# Fitting a nanobody to a bacterial acyl-CoA thioester hydrolase

This site on a bacterial acyl-CoA thioester hydrolase poses a problem of mixed chemistry. Aromatic and aliphatic side chains, mostly on helices, lie beside an arginine, a glutamate and an aspartate. A binder has to cover the greasy surface while accommodating the charges around it.

Target sequence: MGEYRAKVRPEWIDYNGHLSEPYYVLVFGDATTALMDRTGIDPEYRQRNDASLYTVEAHVRYLHEVGPDAELVVSTAVLDVGIKKLRLCHEMRAGGELVATEELLCLHVTAGRTSAFPGEIARRLGRHLAPLPDYAGRAIA

Starting nanobody: QVQLQESGGGLVQAGGSLRLSCAASGSNLSKALMGWYRQAPGKQREFVAISVGGFTNYAGSVKGRFTISRDNAKNTVYLQMNSLEPEDTAVYYCNVYYVGEDYWGQGTQVTVSA

Backbone model:
């Protein structure tokens, strides 16, 4: 399971002394990019193929407040690898405590159209498969 | 590898305006955090403005006078500085935060005369 680490910066803290919502999403987005880089959807692949991983749905849970200077650790699991779809879950921890989660549905896009993952990329994504967490698939309502 | 080039600095009278630009190269940075910091002589570098995912934040001393904006197609971030005061005199640095790494420009001098 891949990990991505980030340190909370003072300018990410709101007037209440807590990490503001956009920066949770920033850190989660960087964790997605780190997974892409590890699985062959790296800058060279993206440029050569005009490729991207397009997020079409995200569900973020904000479980605990995060203070200044915190070290964030994001664990990323692949929940499902479809032909052109990828389901991910990120779990963000601070001081060992789960503080936020993000479940994502992404599409593989090349030249502006959805397309199948190349076989090598699909296999590398599959190496990160993990069991669904108990909160997976929840909706707000 | 991200490389940054600032431009638009200069000398201006108090009450005037300047627009700084920072062009980034080497990566698609549409989702990166981009921002501006400044350092006056004898002082530590301080936060001015940041932009990420359509959200912006400003230091209190510049709020209402400065506006950050970006053109993701050009990987460029701007700082529109209005109602400039002598206290805004500093070297202004472009910053990109991308996948846990900070990238800095060389800086551009802004001098506001009374």
């Amino acid at each position: 399971m891949g990990e991505y680490r980030a340190k909370v910066r003072p300018e990410w803290i709101d007037y209440n002394g807590h990490l503001s919502e956009p920066y949770y999403v920033l850190v989660f987005g960087d964790a997605t990019t780190a997974l892409m880089d590890r699985t062959g959807i790296d800058p060279e692949y993206r440029q050569r193929n005009d490729a991207s991983l397009y997020t079409v749905e995200a569900h973020v849970r904000y479980l605990h407040e995060v203070g200044p200077d915190a070290e964030l650790v994001v664990s990323t699991a692949v929940l499902d690898v479809g032909i052109k779809k990828l389901r991910l879950c990120h779990e963000m921890r601070a001081g060992g405590e789960l503080v936020a989660t993000e479940e994502l549905l992404c599409l593989h896009v090349t030249a502006g159209r959805t397309s199948a993952f190349p076989g090598e990329i699909a296999r590398r994504l599959g190496r990160h498969l993990a069991p669904l967490p108990d909160y997976a698939g929840r909706a707000i309502a | 590898q991200v490389q940054l080039q600032e431009s638009g600095g200069g000398l201006v009278q108090a009450g005037g305006s300047l627009r700084l630009s920072c062009a980034a190269s080497g990566s698609n940075l549409s989702k990166a955090l981009m921002g501006w910091y400044r350092q006056a002589p004898g002082k530590q570098r301080e936060f001015v403005a940041i932009s990420v995912g359509g959200f912006t934040n400003y230091a209190g001393s510049v709020k209402g006078r400065f506006t950050i904006s970006r053109d993701n197609a050009k990987n460029t971030v701007y700082l529109q500085m209005n109602s400039l005061e002598p206290e805004d005199t500093a070297v202004y640095y472009c910053n990109v935060y991308y996948v846990g790494e900070d990238y800095w420009g060389q800086g551009t001098q802004v001098t506001v005369s009374a």

Residues are numbered sequentially along each chain, without an antibody numbering scheme. Every structure and binding outcome described here is a computational prediction, not a measurement. Each round alters the working design, the best so far, and is judged against it.

## Round 1: L33V + N95T + V99K

In the binder, Leu33 of CDR1 rests against the target's Trp12, Tyr23 and Leu26. In CDR3, Asn95 grazes the target's Arg9, while Val99 contacts Thr33 and hydrogen-bonds to Asp30 through its own backbone.

This mutant is predicted to be strongly affinity-reducing and is dropped. It has no reliable pose, and any of the three substitutions could be responsible.

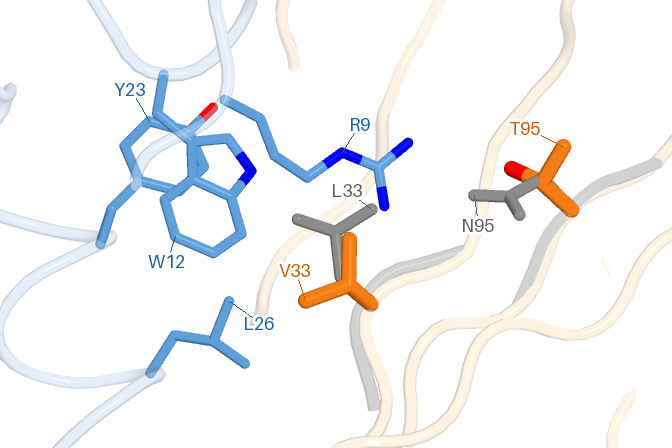
L33V and N95T overlaid on the earlier pose near Arg9, Trp12, Tyr23 and Leu26, with old side chains gray, new ones orange and target residues blue. Throughout, dashed lines are the polar contacts of just the one model drawn; the text follows the consensus of the predictions, so the two can differ.

## Round 2: D102W

The binder's Asp102, in CDR3, forms a salt bridge with the target's Arg9.

With tryptophan here, the predicted outcome is a steep decline, so aspartate stays. No dependable complex emerges. Tryptophan can stack against arginine, but it probably cannot make up for the lost charge pairing.

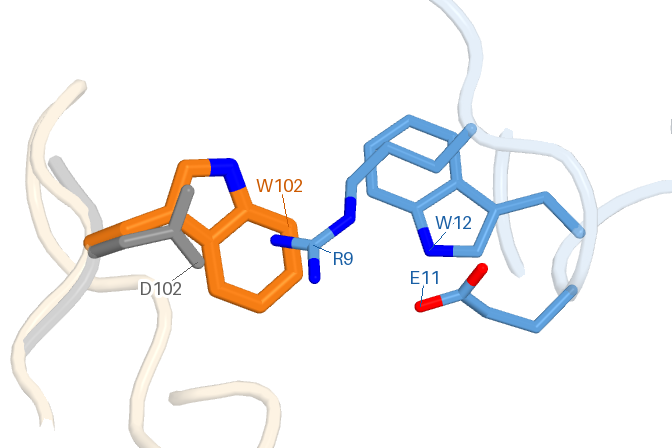
D102W overlaid on the earlier pose, with the target's Arg9, Glu11 and Trp12.

## Round 3: I50F

The binder's Ile50, in CDR2, lies against the target's Glu11 and Tyr23.

The modelled effect of I50F is strongly negative, and isoleucine is retained. The variant has no convincing placement. Both residues are hydrophobic, so the likely difficulty is fitting a larger, rigid ring into this space.

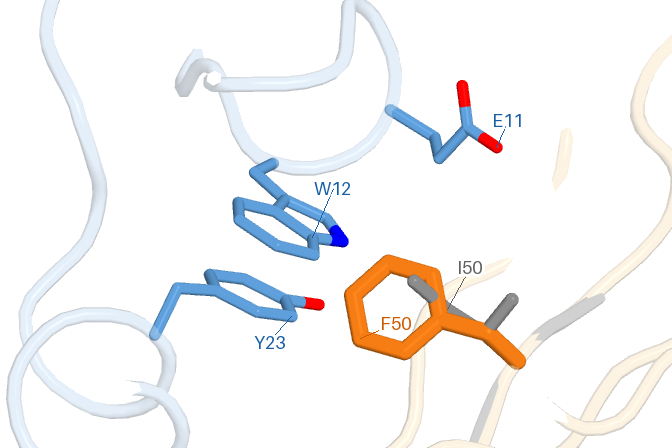
I50F overlaid on the earlier pose, with the target's Glu11, Trp12 and Tyr23.

## Round 4: N95E + Y97W

Both positions are in the binder's CDR3. Asn95 only brushes the target's Arg9, whereas Tyr97 nestles against Arg9, Trp12 and Leu26.

The pair is classed as sharply affinity-reducing in the prediction and is discarded. Its pose is uncertain. The larger ring may crowd the site, or the added charge may be poorly accommodated.

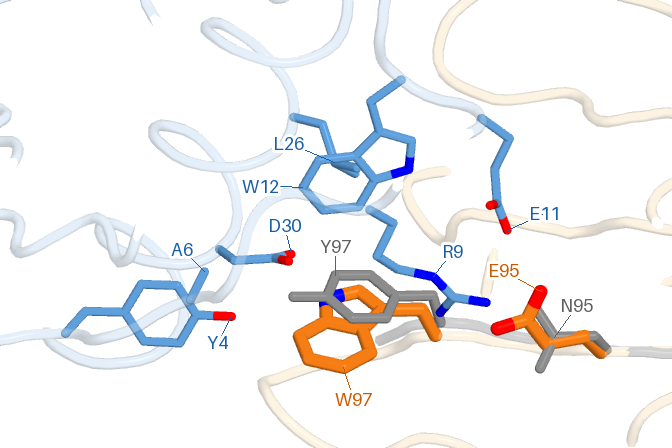
N95E and Y97W overlaid on the earlier pose, with target residues including Arg9, Trp12 and Leu26.

## Round 5: L33D

This substitution puts a carboxylate where the binder's Leu33 meets the target's Trp12, Tyr23 and Leu26.

The computed outcome is a large decline, leaving the working design unchanged. No trustworthy pose is found. Pressing a charge against these largely nonpolar neighbors probably strips away its water without supplying an adequate partner.

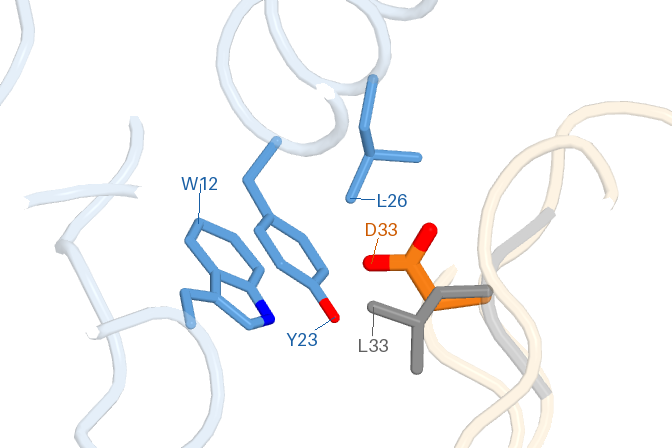
L33D overlaid on the earlier pose, with the target's Trp12, Tyr23 and Leu26.

## Round 6: K31N + F55H + T56A

The binder's Lys31, in CDR1, skims the target's Leu26. In CDR2, Phe55 leans on the target's Pro22, and Thr56 has no lasting contact.

The predicted effect on binding is positive, and all three substitutions enter the working design. His55 still offers Pro22 a flat ring, Asn31 remains marginal, and Ala56 makes no regular contact. The binder's Leu33 loses touch with the target's Tyr23. These contacts neither explain the gain nor single out one substitution.

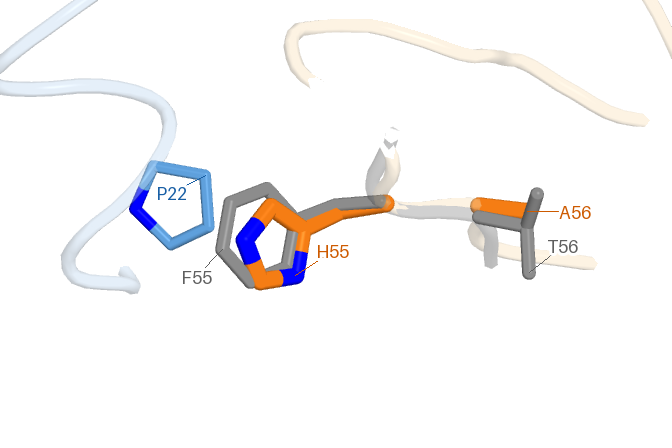
F55H and T56A, shown with the target's Pro22.

## Round 7: H55V + D102W

The binder's His55 sits against the target's Pro22, and Asp102 pairs with the target's Arg9.

The prediction classes this mutant as strongly affinity-reducing, and it is set aside without a credible pose. D102W was already damaging alone, so the result says little about valine at position 55.

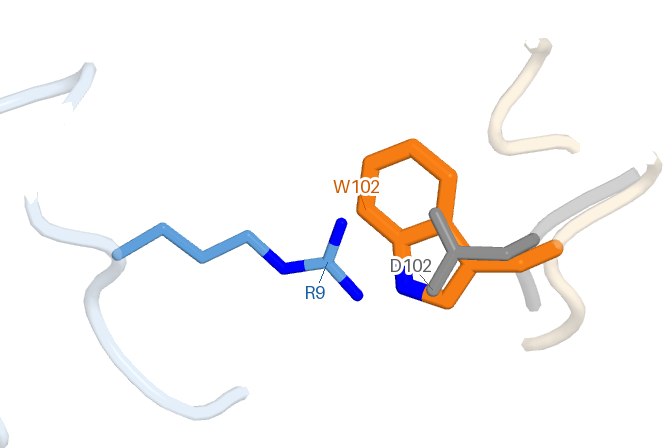
D102W overlaid on the earlier pose, with the target's Arg9.

## Round 8: I50F + N57D + Y98K

The binder's Ile50 contacts the target's Glu11 and Tyr23, and Asn57 in CDR2 hydrogen-bonds to the Glu11 backbone. Tyr98 in CDR3 lightly touches the target's Asp30, Thr33 and Arg46.

Binding is expected to decline steeply, and none of the three is kept. The complex cannot be modelled reliably. I50F could account for this alone, although Asp57 would also bring a negative charge close to the target's Glu11.

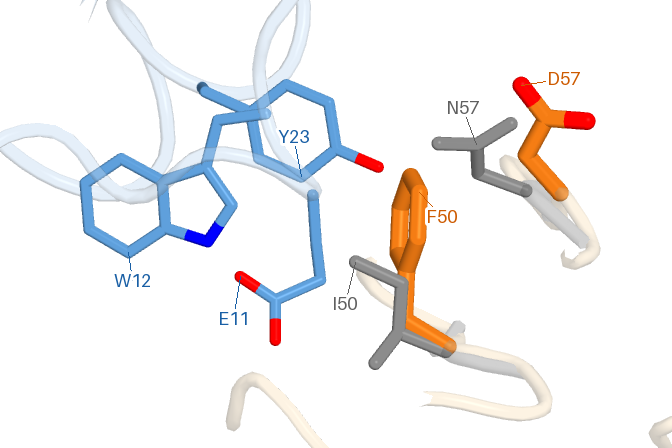
I50F and N57D overlaid on the earlier pose, with the target's Glu11, Trp12 and Tyr23.

## Round 9: Y98F

This removes the hydroxyl from the binder's Tyr98, which has only glancing contact with the target's Asp30, Thr33 and Arg46.

The computed effect is essentially neutral, so the working design keeps tyrosine. Phe98 settles against Thr33 without an evident benefit. The hydroxyl appears to contribute little.

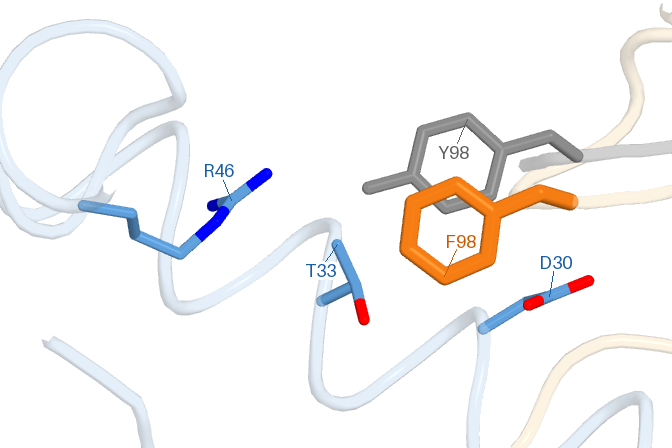
Y98F, shown with the target's Asp30, Thr33 and Arg46.

## Round 10: H55F + N57Q

In the binder, His55, beside the target's Pro22, reverts to phenylalanine. Asn57, bonded to the target's Glu11 backbone, grows by a methylene group.

The mutant is predicted to be affinity-reducing and is not adopted. Phe55 still meets Pro22, while Gln57 keeps the backbone bond and adds a hydrogen bond to the target's Tyr23. The binder's Leu33 also regains Tyr23. Extra contacts thus need not mean a better design. Histidine may be preferable at 55, or the longer amide may fit less comfortably at 57.

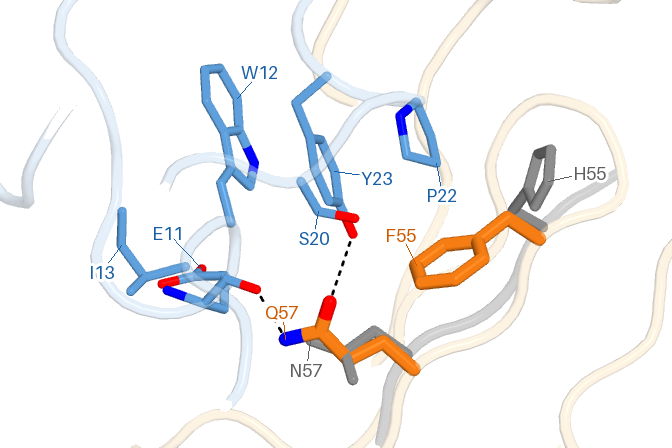
H55F and N57Q, shown with target residues including Glu11, Pro22 and Tyr23.

## Round 11: D102Y

Tyrosine replaces the binder's Asp102, the salt-bridge partner of the target's Arg9.

The modelled outcome is a severe decline, and aspartate remains. No well-defined pose results. Like tryptophan, tyrosine adds bulk and removes charge, and either could be the cause.

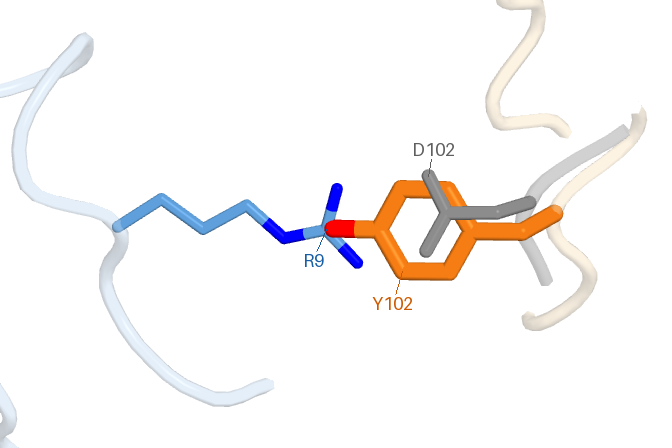
D102Y overlaid on the earlier pose, with the target's Arg9.

## Round 12: D102N

The binder's Asp102, still paired with the target's Arg9, becomes a neutral amide of nearly the same shape.

The predicted effect is strongly negative, and the substitution is rejected. Again the pose is unreliable. Since size hardly changes, loss of the negative charge is the simplest explanation for all three replacements at this position.

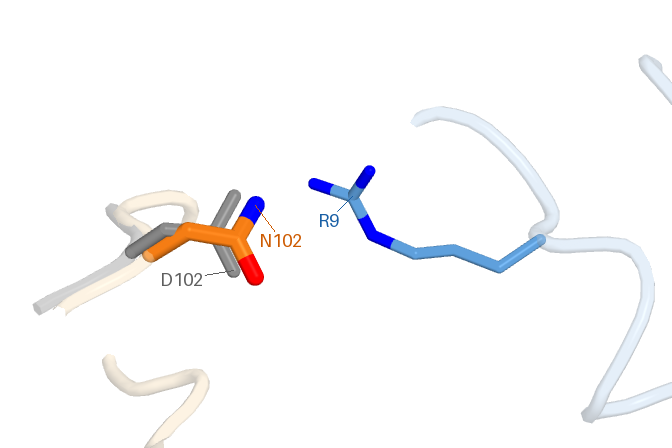
D102N, shown with the target's Arg9.

## Round 13: A32S + G53F

Neither the binder's Ala32, in CDR1, nor its Gly53, in CDR2, makes sustained contact with the target.

This mutant is classed as affinity-enhancing in the prediction and becomes the working design. Phe53 covers the target's Val25 and Leu26, while Ser32 remains uninvolved. Burying more hydrophobic helix surface is a plausible reason, though the two substitutions are not tested separately.

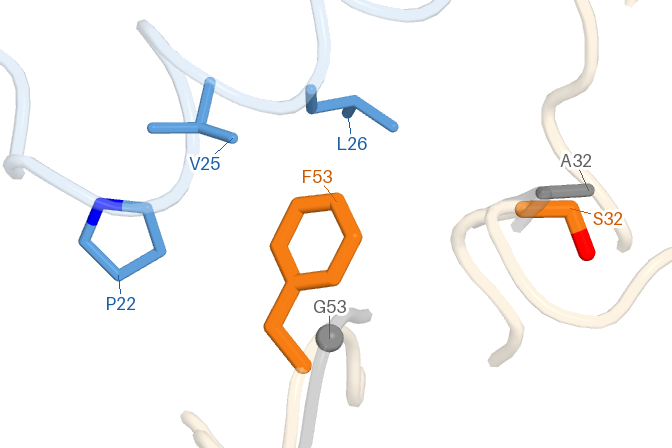
A32S and G53F, shown with the target's Pro22, Val25 and Leu26.

## Round 14: I50F + V99F

The binder's Ile50 adjoins the target's Glu11 and Tyr23. Val99 now touches the target's Tyr4 and Thr33, with a backbone hydrogen bond to Asp30.

The expected outcome is a large decline in binding, and both original residues stay. No pose is convincing. Because I50F is damaging by itself, Phe99 cannot be judged separately.

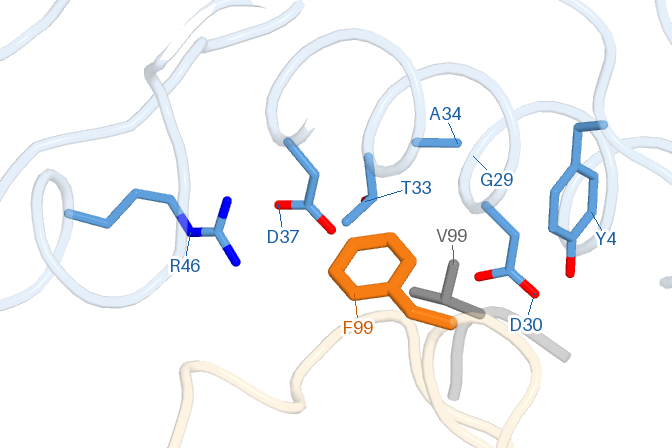
V99F overlaid on the earlier pose, with target residues including Tyr4, Asp30 and Thr33.

## Round 15: L33A

The binder's Leu33, now resting on the target's Trp12 and Leu26, is trimmed to a methyl group.

The computed effect on binding is positive, and Ala33 joins the working design. Alanine only grazes Leu26, and the binder's Val99 loses contact with the target's Tyr4. However, the binder's Asn31 now lies against the target's Gly29 and hydrogen-bonds to both Asp30 and the Leu26 backbone.

The smaller side chain probably lets CDR1 settle closer to the helix. Unlike aspartate in round 5, it shrinks the position without introducing a charge.

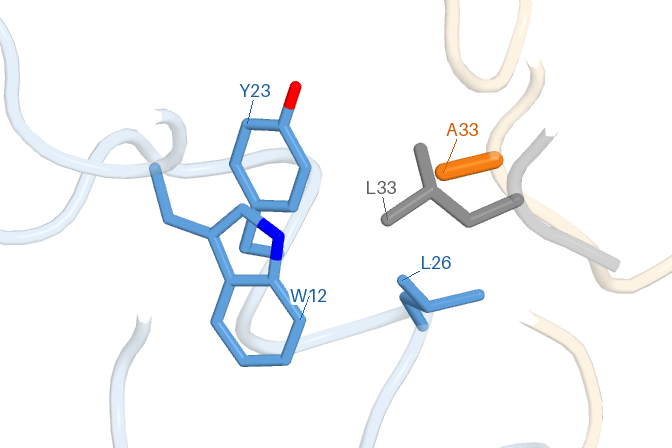
L33A, shown with the target's Trp12, Tyr23 and Leu26.

## Round 16: Y97I + D102W

The binder's Tyr97 lies against the target's Arg9, Trp12 and Leu26, while Asp102 forms the salt bridge to Arg9.

The mutant is predicted to be strongly affinity-reducing and is discarded. It lacks a dependable pose. Losing the salt bridge could be enough, so the contribution of Ile97 is unresolved.

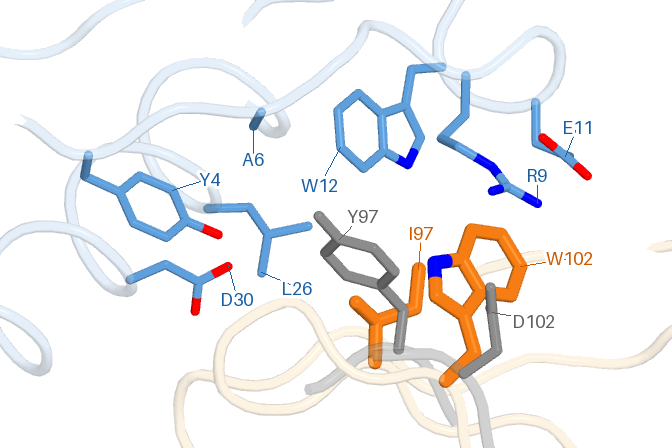
Y97I and D102W overlaid on the earlier pose, with target residues including Arg9, Trp12 and Leu26.

## The resulting design

The best design comes from round 15 and carries K31N + A32S + L33A + G53F + F55H + T56A. Its interface is modelled with confidence, and its predicted binding is far better than that of the starting nanobody.

Final sequence: QVQLQESGGGLVQAGGSLRLSCAASGSNLSNSAMGWYRQAPGKQREFVAISVFGHANYAGSVKGRFTISRDNAKNTVYLQMNSLEPEDTAVYYCNVYYVGEDYWGQGTQVTVSA

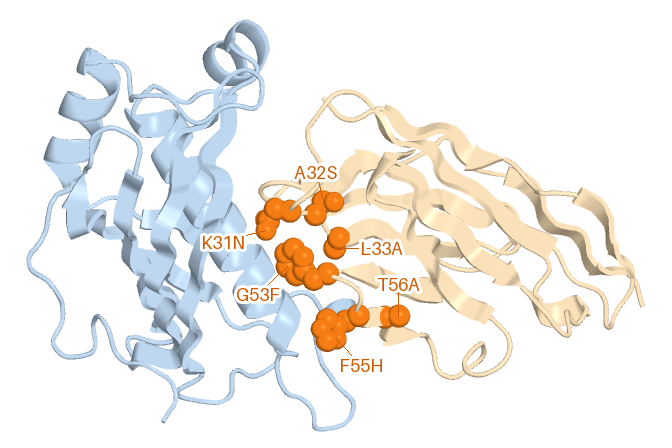
The whole final complex, with the target pale blue, the binder pale orange and side chains that differ from the start as orange spheres.

## What this target asks of a binder

The predictions favor keeping aspartate at binder position 102, opposite the target's Arg9. Nearby, the binder's Tyr97 spans the target's Arg9, Trp12 and Leu26, though it is never varied alone. The target's Glu11 is enclosed by the binder's framework residues Tyr37 and Phe47 together with Ile50, and it hydrogen-bonds to Tyr37 and, through its backbone, to Asn57.

Along the target's helical surface, the favored designs cover Pro22, Val25 and Leu26 with Val52 and the rings of Phe53 and His55, while Val99 meets the target's Thr33. They also pair a small, nonpolar residue at binder position 33 with an amide at 31 that can reach the target's Asp30 and Leu26 backbone.

The predictions argue against removing the charge at binder position 102, placing phenylalanine at 50 or introducing a carboxylate at 33. Added bulk appears most useful where hydrophobic target surface is still uncovered, and least useful where the fit is already close.